Mutating a nanobody against rice glutaredoxin-C6

The surface this nanobody covers lies toward the C-terminal end of glutaredoxin-C6 from Oryza sativa subsp. japonica. It is a helical patch that mixes hydrophobic and charged side chains, flanked by a lysine on a nearby strand and by the chain's tail.

Target sequence: MALAKAKETVASAPVVVYSKSYCPFCVRVKKLFEQLGATFKAIELDGESDGSELQSALAEWTGQRTVPNVFINGKHIGGCDDTLALNNEGKLVPLLTEAGAIASSAKTTITA

Starting nanobody (VHH): EVQLLESGGGEVQPGGSLRLSCAASGFTSNILAMSWYRQAPGKQREWVSVINSKGSAVYAESVKGRFTISRDNAKNTLYLQMSSLRAEDTAVYYCAKLLLGDDSIDFYWGQGTLVTVKP

Predicted complex (target, then binder):
Amino acid sequence: MALAKAKETVASAPVVVYSKSYCPFCVRVKKLFEQLGATFKAIELDGESDGSELQSALAEWTGQRTVPNVFINGKHIGGCDDTLALNNEGKLVPLLTEAGAIASSAKTTITA
Amino acid sequence: EVQLLESGGGEVQPGGSLRLSCAASGFTSNILAMSWYRQAPGKQREWVSVINSKGSAVYAESVKGRFTISRDNAKNTLYLQMSSLRAEDTAVYYCAKLLLGDDSIDFYWGQGTLVTVKP
């Protein structure tokens, strides 16, 4: 079942990004995590045979049908704008650190 | 009721050191990440450092190598050891605690303690 699969995937890693390989907003979110030194798992829905079913299950579960669809520590964060807003408020790195996505004494974050 | 109370601020000369403390009360033993932020006059509040529940610490580049975050879970207290202080470190320093609800992410803030680095 697509919903059970989505929930299992979200629990499998500190950060999960549902993505499409051609999506510029998805690229921007991935680049942000890379710049922060964060470990993340990207699921490219356009490369999954059940990608449409997964996207529909995510929409039912979270209320968000768009990509990027970001989860940190099993919690739904939102899309690109939501992720960038947390970063601009200086809240993203603490979330990533609690999730275990950033190694101790690793790269630092720049907050506005 | 959850309360965060910072202390240890004061005046110091460049190159000096200070140790900030943040006493947390009203929390359960399940403490998540705790952070330091600072706000200089006329600027937005910026993140300084975070330490998670397992002791993993991350620092902003501007303070890396000069500041050390630590926590004492038995006392529910967060610390920031500041050394090699510079004029740009002058700010009100705030303690913050992360809470994760079922569908919510909440940050709780302290009142702040002033650090002034004078020439």

None of these binders has been made or tested, so all structures and binding effects here are predictions. Numbering is sequential along each chain and follows no antibody scheme.

In the starting model, the nanobody's framework residues Y37 and W47 cover target G90, with W47 also reaching V93 and P94. CDR1 meets target E98, CDR2 runs across target P94 and T97 to the tail, and CDR3 spans target K75, K91 and L95. Each candidate is made from the best design so far, the baseline, and compared with it. Mutations are always in the binder.

1. According to the structural model, A33H/I105M sharply decreases binding to the target. In the baseline, A33 of CDR1 rests against target E98 and hydrogen-bonds to it through its backbone, while I105 of CDR3 lies on target L95. The mutant cannot be placed reliably on the target. Histidine may be too big for the space alanine occupies, though the two mutations are not separated here. Neither is kept.

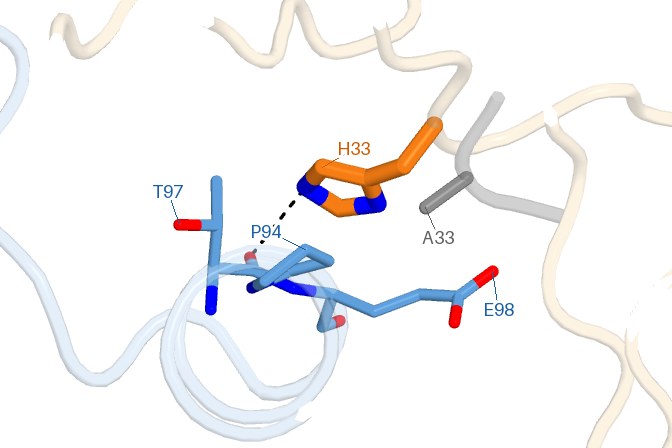
A33H beside target P94, T97 and E98, with the old side chain in gray, the new one in orange and the target's residues in blue. In every panel, a dashed line is a polar contact in that particular model; the description keeps to bonds found in a majority of the models.

2. For L32N/S56V, the prediction is an improvement on the baseline. In CDR2, V56 packs against target S104, where serine makes a hydrogen bond to the backbone. In CDR1, N32 only grazes target E98, which leucine packs against, and binder S53 loses its hydrogen bonds to that glutamate. Valine may suit the tail, or asparagine may be a better neighbor for a charged residue, but the contacts alone do not explain the gain. This candidate becomes the baseline.

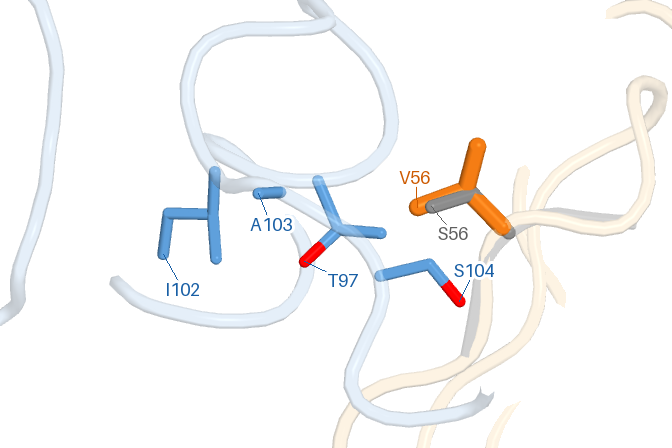
S56V with target T97, I102, A103 and S104.

3. When V58L/Y59N is modeled, the complex is destabilized. V58 in CDR2 touches target V93 and I102, whereas leucine retains only I102. Binder Y59 has a marginal contact with target S105, and asparagine has nothing lasting. The loss of V93 suggests that shape matters at position 58 as well as hydrophobicity, although removing the tyrosine could also contribute. The baseline stands.

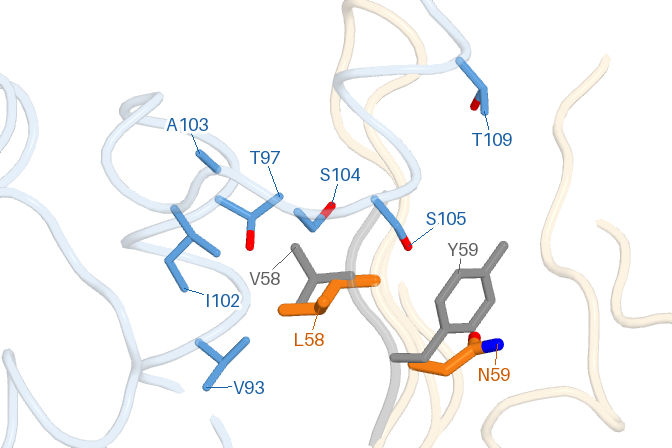
V58L/Y59N with target V93, T97, I102 and S105.

4. The model has A33Y/V56P greatly decreasing binding. No dependable arrangement of the complex emerges to replace the contacts of A33 with target E98 and V56 with target S104. Tyrosine could crowd the backbone hydrogen bond at position 33, and proline, which restricts the main chain, could distort CDR2. Both are dropped.

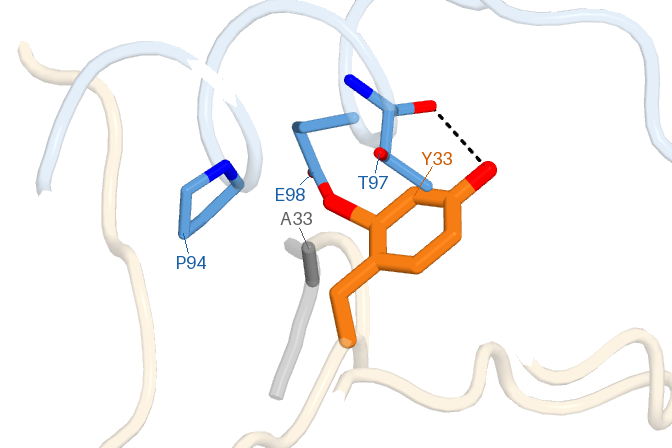
A33Y with target P94, T97 and E98.

5. I105M/F107Y comes out as a predicted regression from the baseline. M105 keeps target L95 and adds I77, while binder L100 settles against target N73 and L95. Also in CDR3, Y107 stays on target K91 and gains a hydrogen bond to its backbone, but gives up phenylalanine's contact with target P94. That nonpolar contact may be worth more than the additions, a reminder that new contacts need not make a better design. The baseline is unchanged.

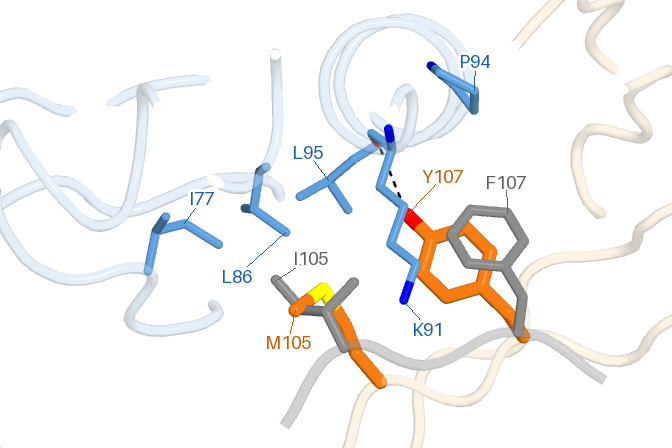
I105M/F107Y with target I77, K91, P94 and L95.

6. When G55K/V56I is modeled, the stability of the complex is essentially unaffected. G55 just brushes target S104, and lysine finds no stable partner. I56 holds on to target S104 and extends to A103. This edge of CDR2 seems to accept a slightly larger branched side chain without rewarding it, so the baseline keeps G55 and V56.

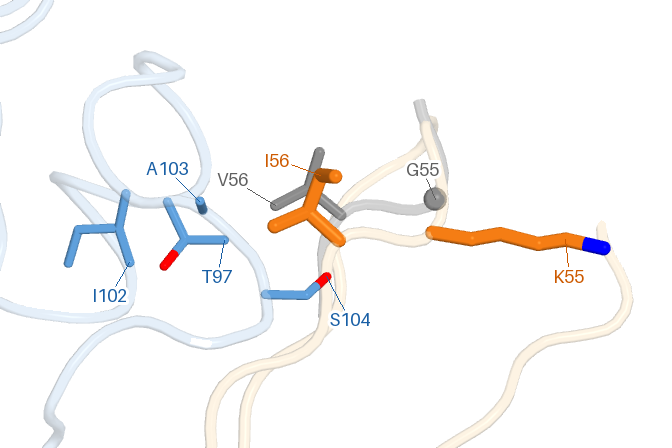
G55K/V56I with target T97, I102, A103 and S104.

7. According to the model, V56Q/D103L decreases binding. Glutamine lies against target S104 as valine does, position 103 in CDR3 makes no persistent contact before or after, and binder L100 picks up target N73. These contacts offer no clear reason for the decline. One possible cost is trading a readily solvated aspartate for a leucine with no target surface to cover. Neither mutation is retained.

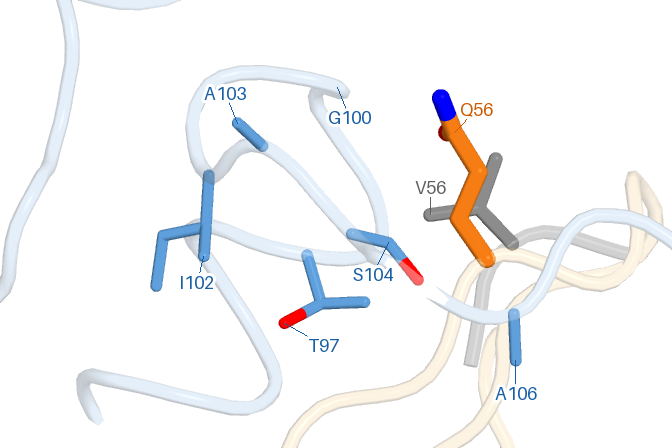
V56Q with target T97, I102, A103 and S104.

8. For V56H/L98R, the computed result is a large step back. Binder L98 in CDR3 normally sits against target L95 and E98, with V56 out at target S104, and the mutant has no trustworthy binding mode. Arginine might look attractive near a glutamate, but its long, charged side chain probably fits poorly where leucine packs against the helix. Histidine may share the blame, and the pair is discarded.

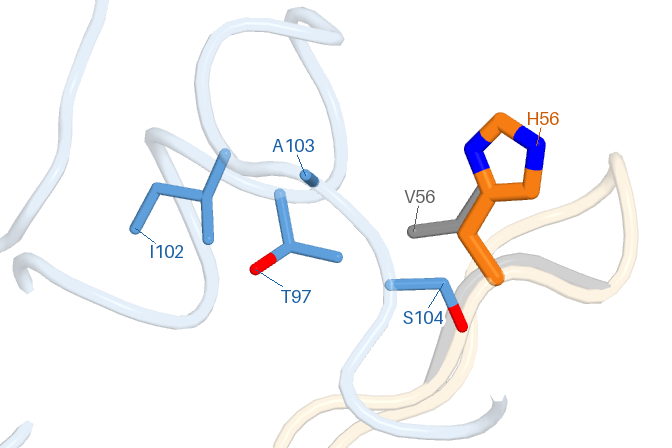
V56H laid onto the earlier design's pose, with target T97, I102, A103 and S104.

9. Modeling V56S/V58N leaves the complex about as stable as before. Back to serine, position 56 only skims target T97 and S104. N58 exchanges valine's packing on target V93 and I102 for a hydrogen bond to T97. The polar interaction may make up for the lost packing, which would mean position 58 need not be hydrophobic. With no gain, the valines stay.

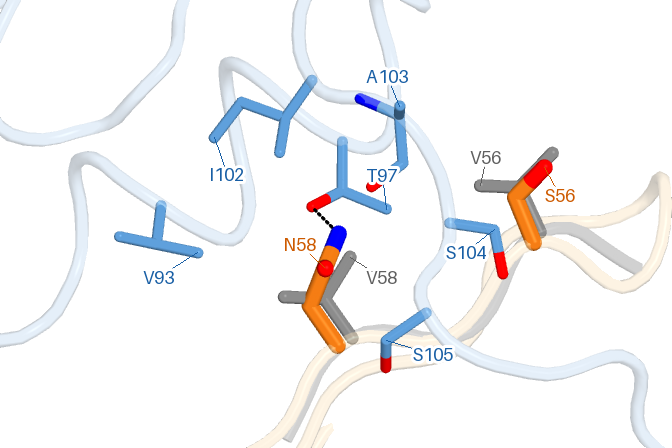
V56S/V58N with target V93, T97, I102 and S104.

10. In the structural model, A33K/Y59T strongly decreases binding. It alters the residue pressed against target E98 and one that lightly touches target S105, and the nanobody no longer docks convincingly. Lysine could in principle pair with E98, but the backbone at position 33 is already so close to it that there may be no room for a long side chain. The baseline holds.

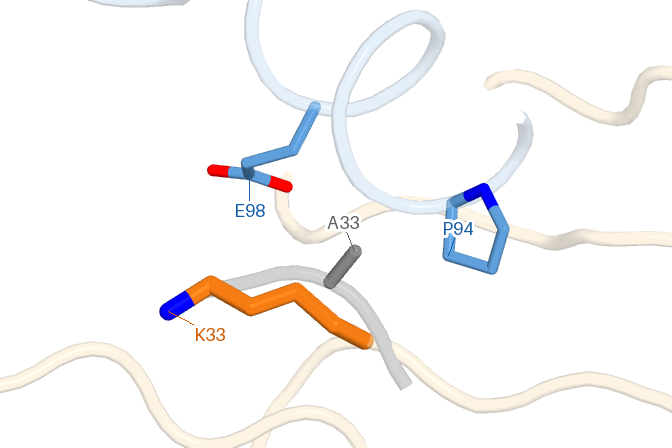
A33K with target P94 and E98.

11. A33Y/A57D is predicted to be a major regression. A33 normally bonds through its backbone to target E98, and A57 in CDR2 pairs backbone to backbone with target S105. The mutant's placement is too uncertain to read contacts from. Every enlargement of A33 so far has ended this way, each with a different partner mutation, which points to a size limit there without isolating it. Both mutations are set aside.

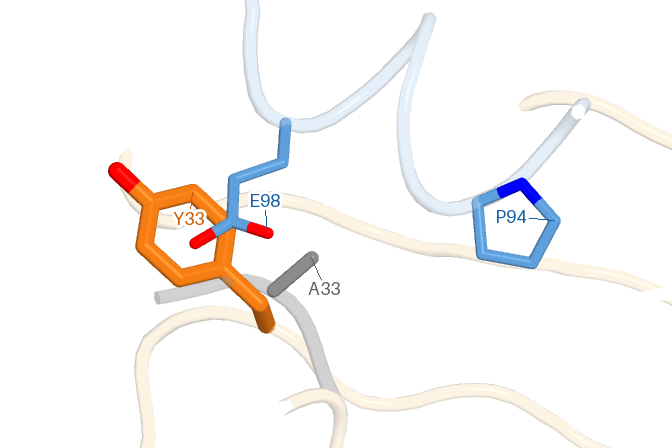
A33Y with target P94 and E98.

12. When A57T/I105V is modeled, the complex is stabilized. T57 preserves the backbone pairing with target S105 and adds hydrogen bonds from its own backbone to S104 and S105. V105 remains on target L95 and now also packs against K75. Threonine may favor a main-chain shape that suits the tail, and the shorter valine may let CDR3 sit closer to the strand. The credit cannot be divided, and both enter the baseline.

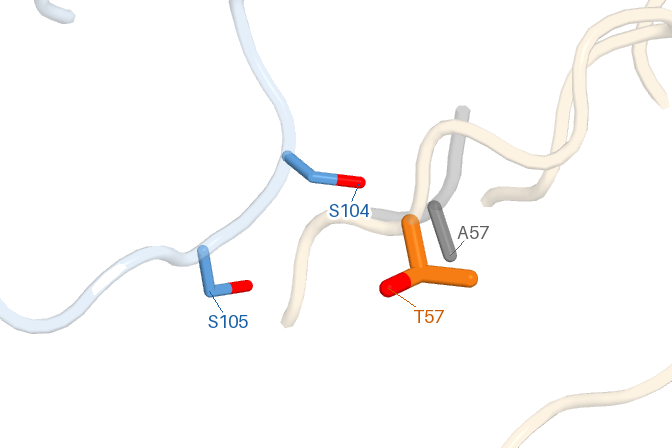
A57T with target S104 and S105.

13. The model indicates that D103R/F107L decreases binding. Position 103 still has no lasting contact, while L107 keeps target K91 but loses P94. The rest of CDR3 adjusts: D106 forms a salt bridge with target K91 and the V105 backbone bonds to it, but D102 and V105 lose their hold on target K75. Leucine may be a poor substitute for the broad aromatic ring, and the new salt bridge does not appear to compensate. The candidate is not carried forward.

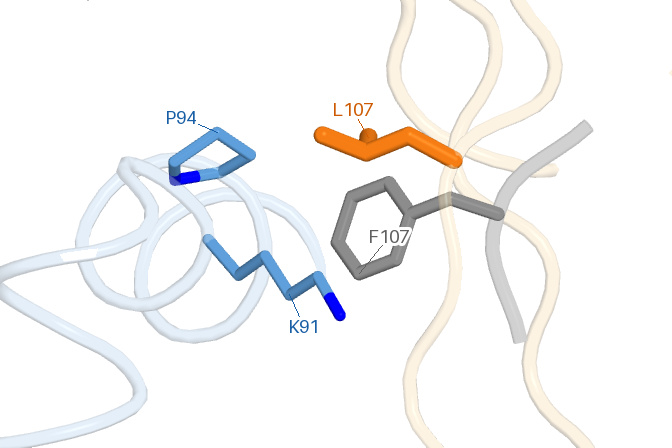
F107L with target K91 and P94.

14. With D102R/F107L, the prediction falls far below the baseline. L107 again loses target P94, and binder D106 again pairs with target K91. R102 maintains the backbone hydrogen bond to target K75, but binder L98 comes off target L95. The steeper drop than in the previous candidate could reflect that lost packing or a positive charge placed near K75. D102 and F107 remain.

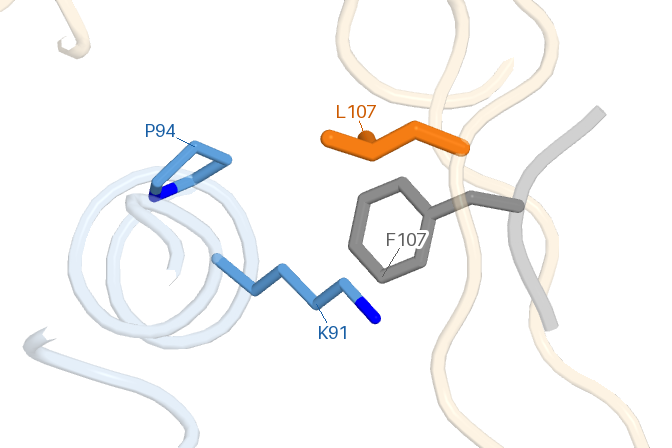
F107L next to target K91 and P94.

15. When N52Y/V105Q is modeled, the complex is severely destabilized. N52 in CDR2 normally lies against target T97 and hydrogen-bonds to its backbone, while V105 packs against target K75 and L95. The model settles on no credible placement for the mutant. A bulky ring in a close polar contact and an amide on a nonpolar surface are both plausible causes. Neither is adopted.

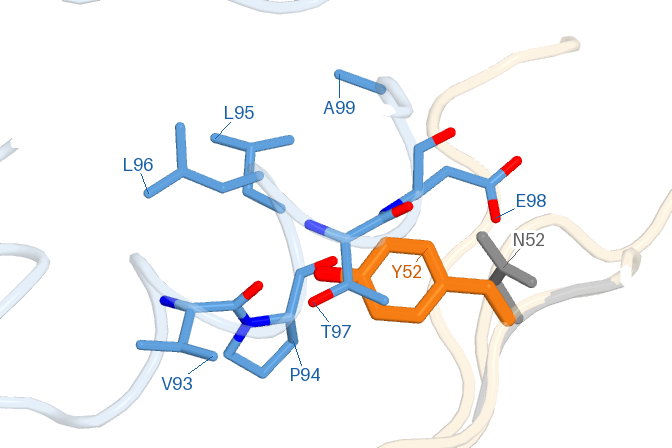
N52Y laid onto the earlier design's pose, with target P94, T97 and E98 among the residues drawn.

16. According to the structural model, L100E/D102R greatly decreases binding. L100 lightly touches target N73, L95 and E98, whereas glutamate holds no steady contact. R102 merely brushes target K75, without the backbone hydrogen bond. Binder V105 trades target K75 for L86, and binder V58 loses target I102. Repulsion is a reasonable guess, since the pair puts an acid near E98 and a base near K75. The baseline is retained.

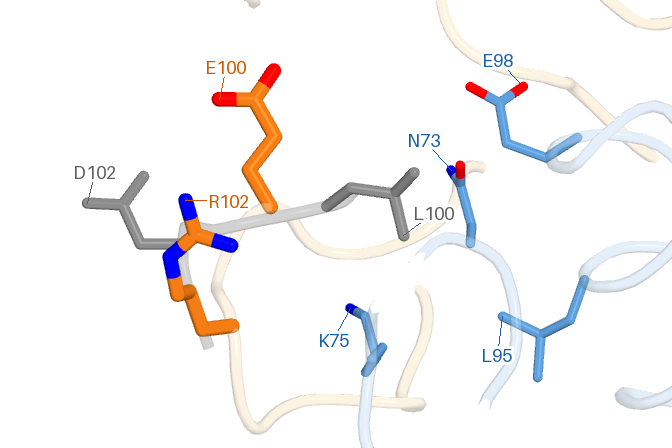
L100E/D102R with target N73, K75, L95 and E98.

17. For I31N/S35M, the computed result is an improvement on the baseline. Both positions are in CDR1. Position 31 stays at the fringe of target E98, but M35 packs against target P94, which serine scarcely reaches. Binder V58 loses its contact with target I102. A flexible, nonpolar side chain filling space by the proline ring is the likeliest explanation, although a contribution from N31 cannot be excluded. Both mutations are kept.

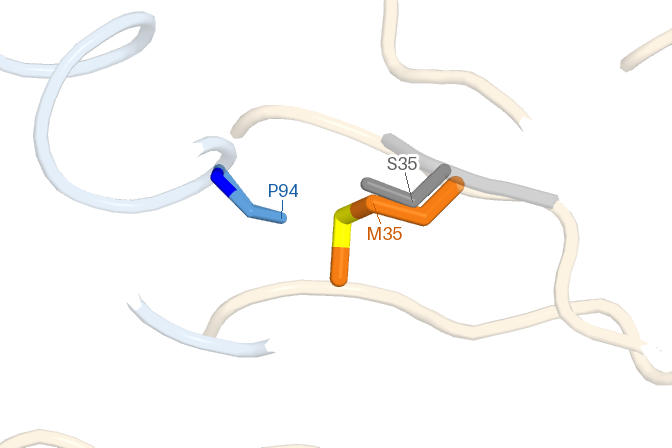
S35M with target P94.

The best design overall is candidate 17, which carries I31N/L32N/S35M/S56V/A57T/I105V. It is predicted to be far better than the starting nanobody, and its interface is modeled with confidence.

Final sequence: EVQLLESGGGEVQPGGSLRLSCAASGFTSNNNAMMWYRQAPGKQREWVSVINSKGVTVYAESVKGRFTISRDNAKNTLYLQMSSLRAEDTAVYYCAKLLLGDDSVDFYWGQGTLVTVKP

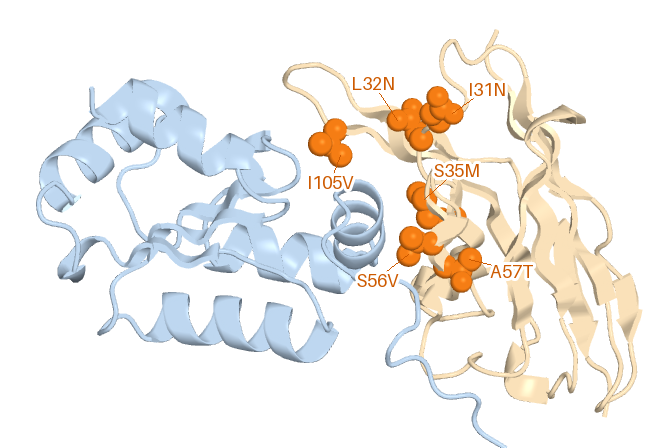
The whole final complex, with the target in pale blue, the binder in pale orange and the side chains that differ from the start as orange spheres.

So what does this target want from a binder? The predictions favor close, mostly nonpolar coverage of its helical patch. In the final model, binder M35, W47 and V50 surround target P94, binder W47 and V58 cover target V93, and binder L98, V105 and F107 meet target L95, with F107 also against K91. Hydrogen bonds frame that packing: the side chains of binder Y37 and N52 reach the backbone of target G90 and T97, the A33 backbone engages target E98, and the G101 and D102 backbones engage target K75.

CDR2 offers some latitude. Valine or isoleucine suits binder position 56, and asparagine is tolerated at 58 alongside S56. T57 belongs to an improving pair, although its bonds to the tail are not among the final model's contacts, and V56 ends up against target T97.

Because the mutations come in pairs, advice on any one position is an inference. The predictions favor a binder with a small residue at 33, methionine at 35, a compact hydrogen-bonding side chain at 52, leucine at 98, a short hydrophobic residue at 105 and phenylalanine at 107. They argue against bulk at 33 or 52, arginine at 98 or 102, glutamate at 100, and giving up the fit of F107 for an extra hydrogen bond or salt bridge.